Side-chain requirements of a minibinder against a Listeria helix-turn-helix regulator

A phenylalanine near the N terminus of the target, a helix-turn-helix transcriptional regulator from Listeria, presents its ring to the first and third helices of a 75-residue minibinder. The site around it mixes nonpolar side chains with acidic and basic ones. All structures and binding effects described here are predicted by computation, and none has been measured.

The target sequence, which may be one domain of the protein, is: MEAKQTFSAKYNVPEIEKIKMELIVEIIKLRKQAKLSQKELAEKCGMKQPQLAKIEDLDGNPTIETLLRVLVVFHKKLVVA

The starting binder is: SNLSSSEAATPLYRYMMKQTMRAIRRAEEGEEEEEEEEDEEDREVRRMLEGMSEDELREIARDATEEFRELLRRN

The two are predicted to dock like this:
Amino acid sequence: MEAKQTFSAKYNVPEIEKIKMELIVEIIKLRKQAKLSQKELAEKCGMKQPQLAKIEDLDGNPTIETLLRVLVVFHKKLVVA
Amino acid sequence: SNLSSSEAATPLYRYMMKQTMRAIRRAEEGEEEEEEEEDEEDREVRRMLEGMSEDELREIARDATEEFRELLRRN
């Protein structure tokens, strides 16, 4: 299977936007694996449920800091490779 | 004002990933009755897309869908 040029590569999407999207998808999976509601996860992160819902709906432009606040609840960290 | 400019690329990417997510949820959960409100960024992207040919729109949608599916598979 040969590599395809991705949408983001074809349109020169900044890497930070791709990283944000990857983090959001990871958050959704971790929340479901932990069997937490959006409200429960939001409370653990110190944010309101509507804010987390928008993040998971890919609505808006959350900062990396905001996404990391959520990931820390799951004891995740960013690694430089 | 083409799609390759960095000024248009980020809004287009966010819009297309959001629309792809919504389409996937609609297919998995059935028809939606949710009211949608667009911010100015999304409105500008939609206007840009409305000016494109059907072939260009299909290619954009296909490419975005493939990228989002890959994100889901990796994570």

Every mutation is made in the binder. Each mutant is compared with the parent sequence, meaning the best design up to that point, and its mutations are carried forward only if it improves on that parent.

The first mutant is Thr10Asn/Tyr13Met, in the first helix. Thr10 rests against target Glu17, while Tyr13 lies among target Phe7, Val13, Glu17, Lys18 and Met21. As far as binding the target goes, the pair is predicted to be strongly detrimental. The mutant cannot be placed reliably on the target. A flexible methionine may be a poor substitute for a broad aromatic ring, although the asparagine could also contribute.

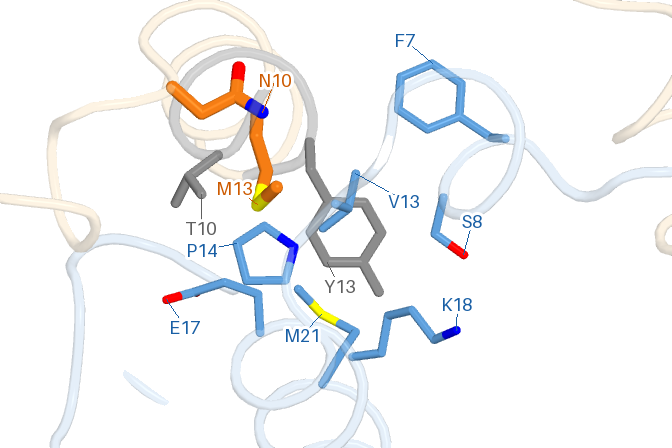
Thr10Asn/Tyr13Met overlaid on the parent pose, with old side chains in gray, new ones in orange and target residues, including Phe7, Glu17 and Met21, in blue. Each close-up shows one of several predicted models, with close polar atoms joined by dashes; the text follows the consensus of the predictions, so the two can differ.

Glu67Ser/Glu70Gln alters the third helix. Glu67 lies against target Phe7 and Ser8, hydrogen bonding to the backbone of both and to the serine side chain, whereas Glu70 has no lasting contact. In short, binding is likely to be worse. Ser67 keeps only the backbone bond to target Phe7, and Gln70 grazes target Thr6. Binder Met16 and Ala64 also lose touch with target Phe7. The reduced hydrogen bonding at position 67 is the likelier cause.

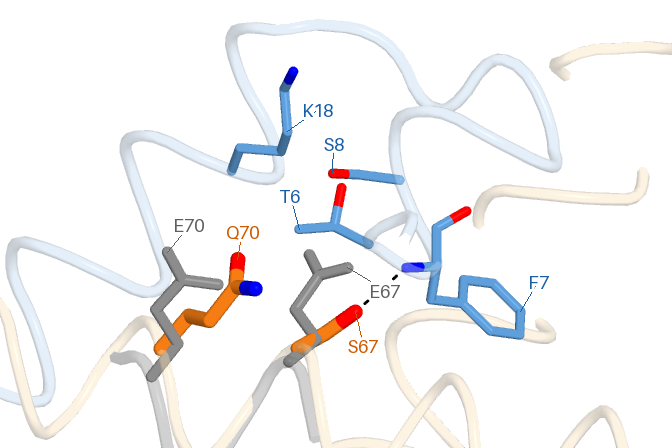
Glu67Ser/Glu70Gln with target Thr6, Phe7, Ser8 and Lys18.

Met16His replaces a first-helix methionine that leans on target Phe7. With this mutation on the binder, predicted binding is down relative to the parent sequence. His16 finds no stable partner, and new contacts from binder Phe68 and Leu71 to target Met21 and Val25, respectively, do not compensate. A rigid, polar imidazole probably fits the phenyl ring less well than a pliable nonpolar chain.

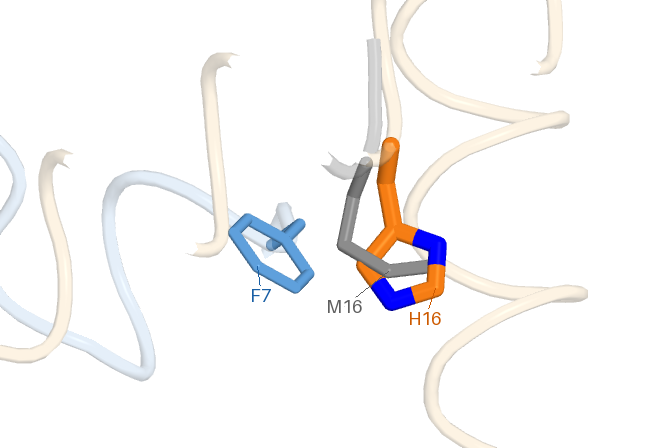
Met16His beside target Phe7.

Glu67Asn changes only the glutamate that hydrogen bonds to target Phe7 and Ser8. When it is modeled, the complex is greatly destabilized. No dependable binding geometry emerges, which suggests that the reach and charge of glutamate suit the hydrogen-bond donors at the start of this target helix. The contacts do not explain why asparagine fares worse than the earlier serine-containing mutant.

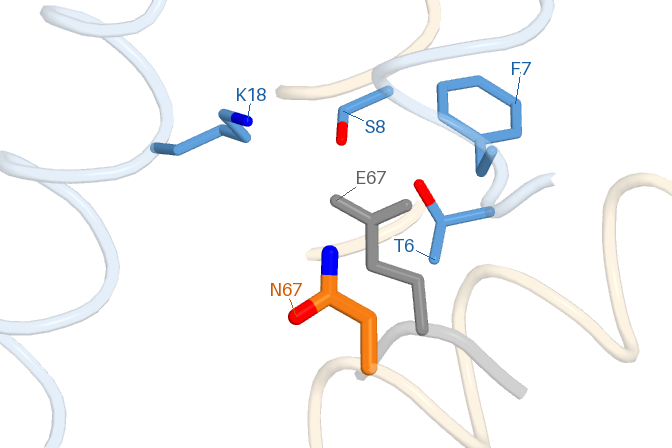
Glu67Asn with target Thr6, Phe7, Ser8 and Lys18.

Thr10Tyr puts an aromatic ring in place of the small first-helix residue next to target Glu17. For binding to the target, the mutation is predicted to be detrimental. Tyr10 still touches that glutamate, but binder Tyr13 no longer does, and binder Arg14 loses both its salt bridge to it and its hydrogen bond to target Asn61. Despite some gains elsewhere, the ring appears to crowd its neighbors out of useful interactions.

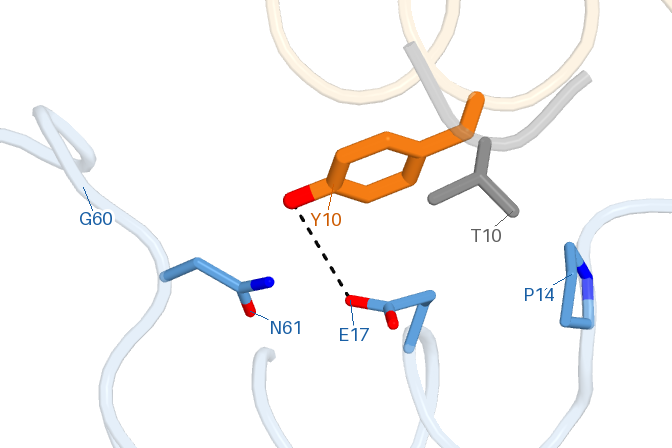
Thr10Tyr with target Pro14, Glu17, Gly60 and Asn61.

Leu3Gln lies in the N-terminal loop, where the leucine contacts target Tyr11. The short version is that binding is expected not to change. Gln3 makes no persistent contact, so the leucine's packing seems to be worth little, perhaps because the chain end is mobile.

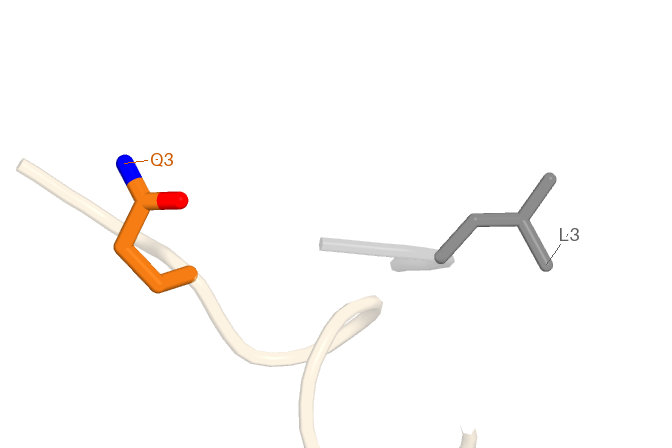
Leu3Gln, with the parent binder overlaid on the mutant pose and no target residue near enough to draw.

Tyr13Trp enlarges the ring that sits among target Phe7, Val13, Glu17, Lys18 and Met21. Computed binding is about level with that of the parent sequence. Trp13 keeps these partners and adds target Ser8, while gains elsewhere come with losses, including the contact of binder Met16 with target Phe7. This part of the site apparently accepts either large aromatic residue, and the tyrosine stays.

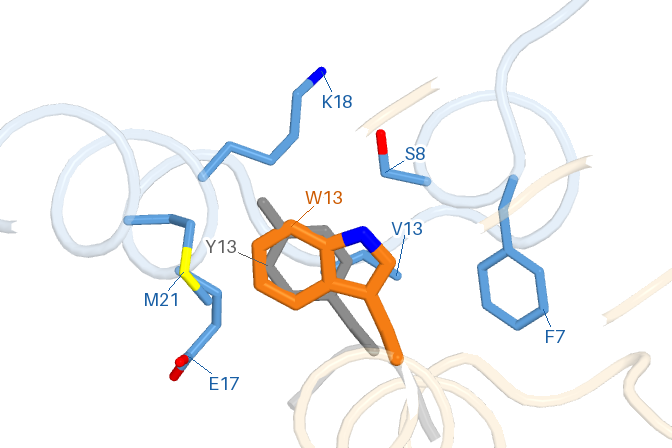
Tyr13Trp among target Phe7, Ser8, Val13, Glu17, Lys18 and Met21.

Met17Ser shortens a first-helix side chain that meets target Met21. In the model, the complex is severely destabilized, and the binder has no well-defined position on the target. Serine presumably leaves a cavity and a polar hydroxyl where nonpolar surfaces had met. A residue with few partners can evidently still matter a great deal.

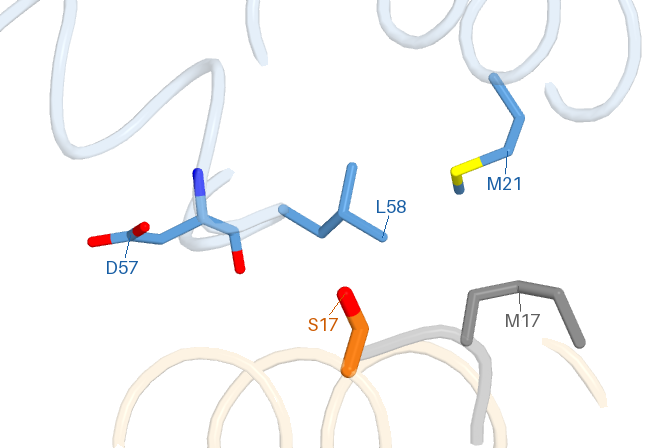
Met17Ser overlaid on the parent pose, with target Met21, Asp57 and Leu58.

Ser4Ile changes a residue of the N-terminal loop that has no regular contact with the target. Where binding is concerned, the mutation is predicted to be beneficial, and this mutant becomes the parent sequence. Ile4 settles against target Tyr11, and farther away binder Met21 gains contact with target Asp57. The branched hydrocarbon probably covers aromatic surface that serine cannot.

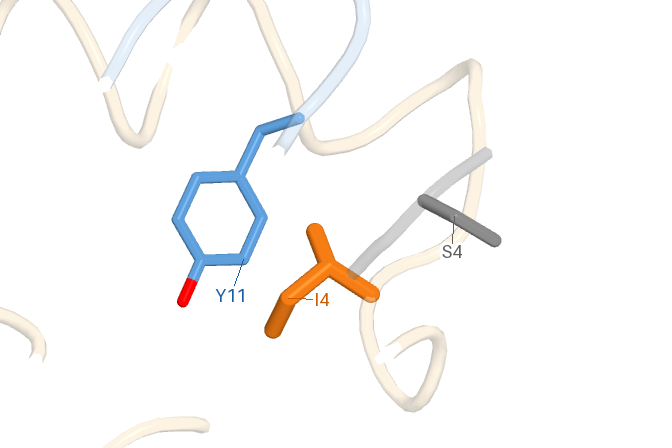
Ser4Ile beside target Tyr11.

Ala9Arg/Arg25Met alters both ends of the first helix. Ala9 only brushes target Tyr11, Asn12 and Val13, while Arg25 forms a salt bridge with target Asp57 and a hydrogen bond to the backbone of target Glu56. Put briefly, much worse binding is predicted. Arg9 reaches target Tyr11 and Met25 meets target Ile28, but the polar bonds of position 25 are gone and binder Arg14 releases target Asn61. A new salt bridge from binder Arg22 to target Asp57 does not make up the difference. Losing Arg25 is a plausible cause, though the added bulk at position 9 may share the blame.

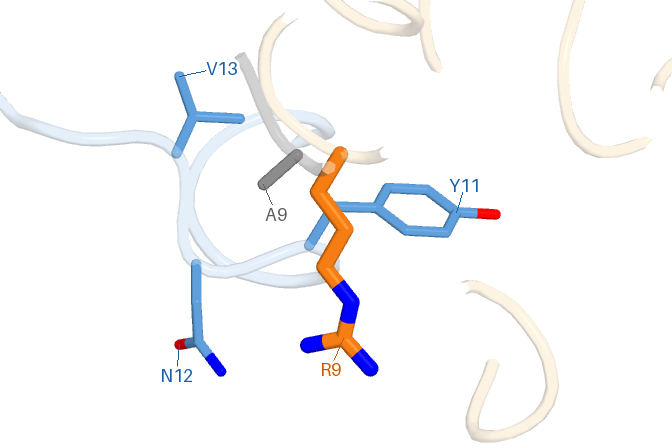
Ala9Arg with target Tyr11, Asn12 and Val13.

Leu12Pro/Ile60Val involves the first and third helices. Leu12 sits against target Phe7 and Tyr11, which Ile60 only just reaches. With these mutations, predicted binding falls far below that of the parent sequence, and no credible bound arrangement is found. Proline removes the leucine's packing and lacks the amide hydrogen used in helical bonding, so it is the natural suspect, but the shorter valine is not tested separately.

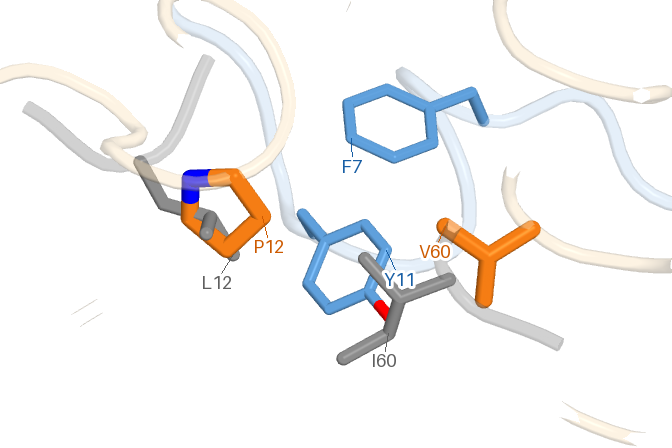
Leu12Pro/Ile60Val with target Phe7 and Tyr11.

Ile4Ala/Tyr13Asp replaces the loop residue on target Tyr11 and the ring that spans the site from target Phe7 to Met21. Modeling the pair gives a greatly destabilized complex, with no trustworthy placement of the binder. Aspartate would bring a short, negative side chain to a partly nonpolar surface beside target Glu17, and alanine would cover less of target Tyr11. Both effects may contribute.

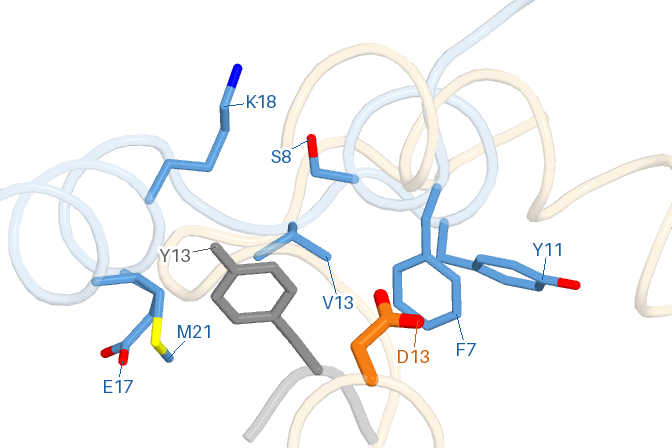
Tyr13Asp overlaid on the parent pose, with target residues including Phe7, Tyr11, Glu17 and Met21.

Ile60Met/Arg73Glu changes third-helix residues that make only glancing contacts, Ile60 with target Phe7 and Tyr11 and Arg73 with target Lys29. In terms of binding, the pair is computed to be beneficial, and both mutations enter the parent sequence. Met60 now packs against both target rings, plausibly because its unbranched chain reaches farther. Glu73 still only skims target Lys29, though reversing the charge may ease repulsion, and binder Leu71 gains a backbone hydrogen bond to that lysine and contact with target Val25. Neither mutation can be credited alone.

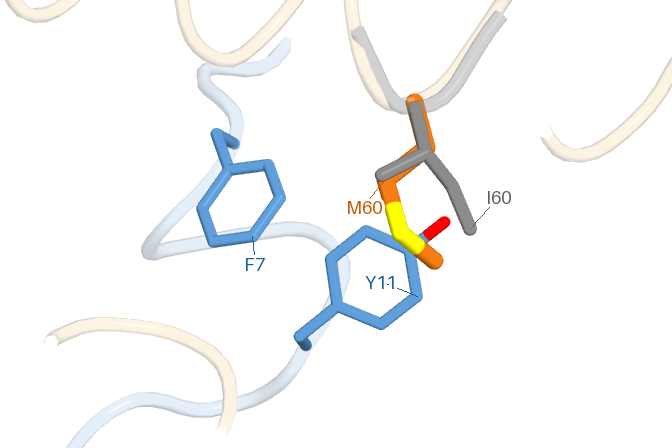
Ile60Met with target Phe7 and Tyr11.

Ser6Ala removes a hydroxyl early in the first helix, at a position without sustained target contact. The prediction, in short, is no real change in binding. Ala6 is equally detached from the target, which probably accounts for the result.

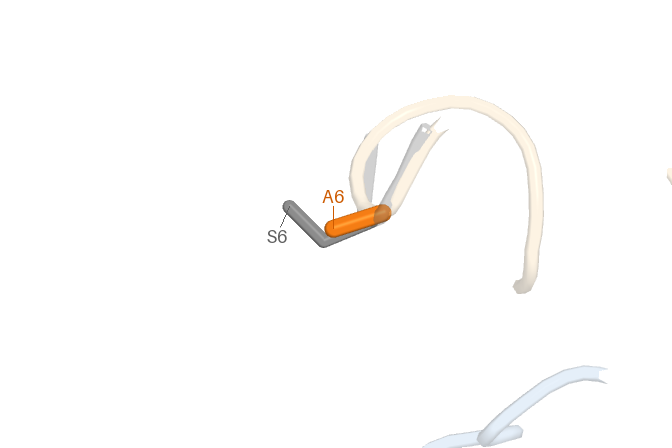
Ser6Ala, with no target residue close enough to be shown.

Glu73Ser replaces the newly acquired glutamate on the fringe of target Lys29. Modeled binding is flat against the parent sequence, so Glu73 remains. Ser73 touches the lysine just as lightly. A negative charge here therefore seems unnecessary, which points to Met60, or to the removal of Arg73, as the source of the earlier gain.

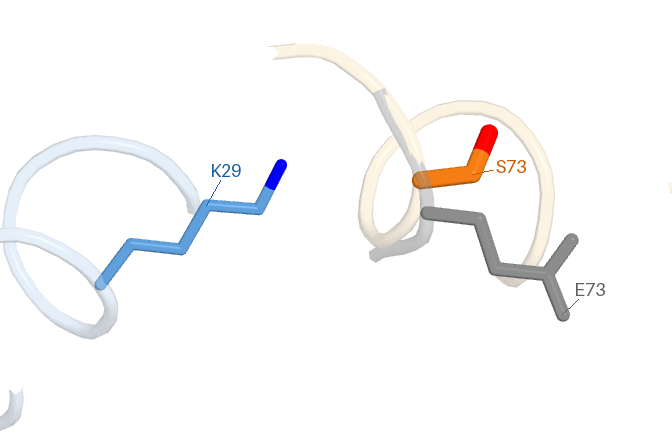
Glu73Ser near target Lys29.

Glu29Phe/Asp39Thr changes a first-helix glutamate that grazes target Lys32 and a loop aspartate with no consistent target partner. When the pair is modeled, the complex is essentially unaffected. Neither new residue engages the target steadily, and a large hydrophobic side chain presumably offers nothing without a surface to cover.

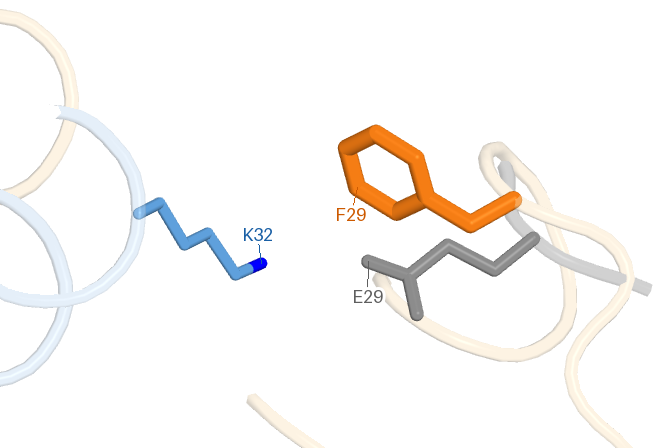
Glu29Phe near target Lys32.

Asp63Leu replaces a third-helix aspartate that touches target Phe7 and forms salt bridges with target Lys4 and Lys10. As far as predicted binding goes, the mutation is neutral. Leu63 keeps the contact with the ring but gives up the salt bridges, and those from binder Glu59 to target Lys10 and binder Glu66 to target Lys4 also disappear. These ion pairs may be worth little in competition with water, or leucine's nonpolar packing may offset their loss.

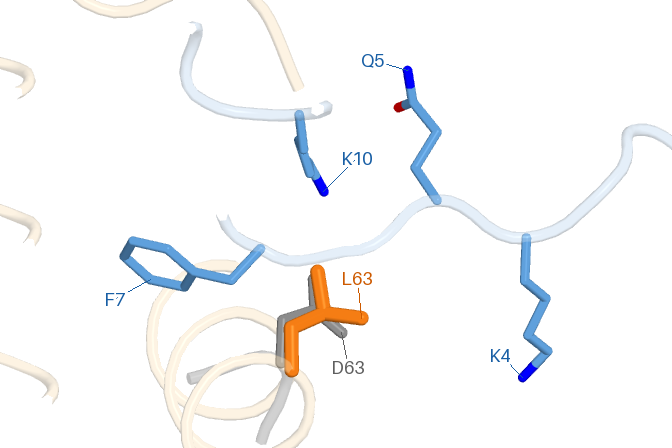
Asp63Leu with target Lys4, Gln5, Phe7 and Lys10.

The best design overall carries Ser4Ile/Ile60Met/Arg73Glu. Its interface is modeled with confidence, and it is predicted to bind far better than the starting binder.

Its sequence is: SNLISSEAATPLYRYMMKQTMRAIRRAEEGEEEEEEEEDEEDREVRRMLEGMSEDELREMARDATEEFRELLERN

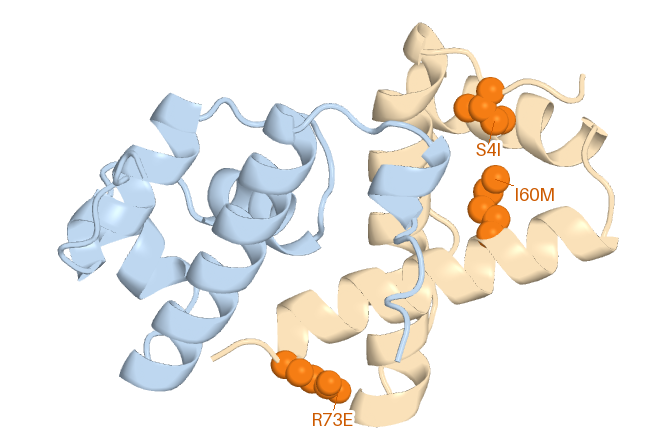
The whole final complex, with the target in pale blue, the binder in pale orange and the side chains that differ from the start as orange spheres.

The predictions favor a binder that covers target Phe7, Tyr11 and Met21 with sizeable nonpolar side chains. On the binder, this means tyrosine or tryptophan at position 13, methionine at positions 16 and 17, and isoleucine at position 4. Leu12 and Met60 appear to complete the patch, although the evidence for them comes from paired mutations. Among the binder's polar residues, the models favor glutamate at position 67 for hydrogen bonding to target Phe7 and Ser8 and, less directly, Arg14 facing target Glu17 and Asn61 and Arg25 facing target Glu56 and Asp57.

Binder positions 3, 6, 29, 39, 63 and 73 tolerate substitution with little predicted effect, even where salt bridges to the target's N-terminal lysines are lost. The changes that the predictions argue against are small or polar residues within the hydrophobic patch, a shorter, uncharged side chain at position 67, a bulky ring at position 10 and, probably, proline in the first helix.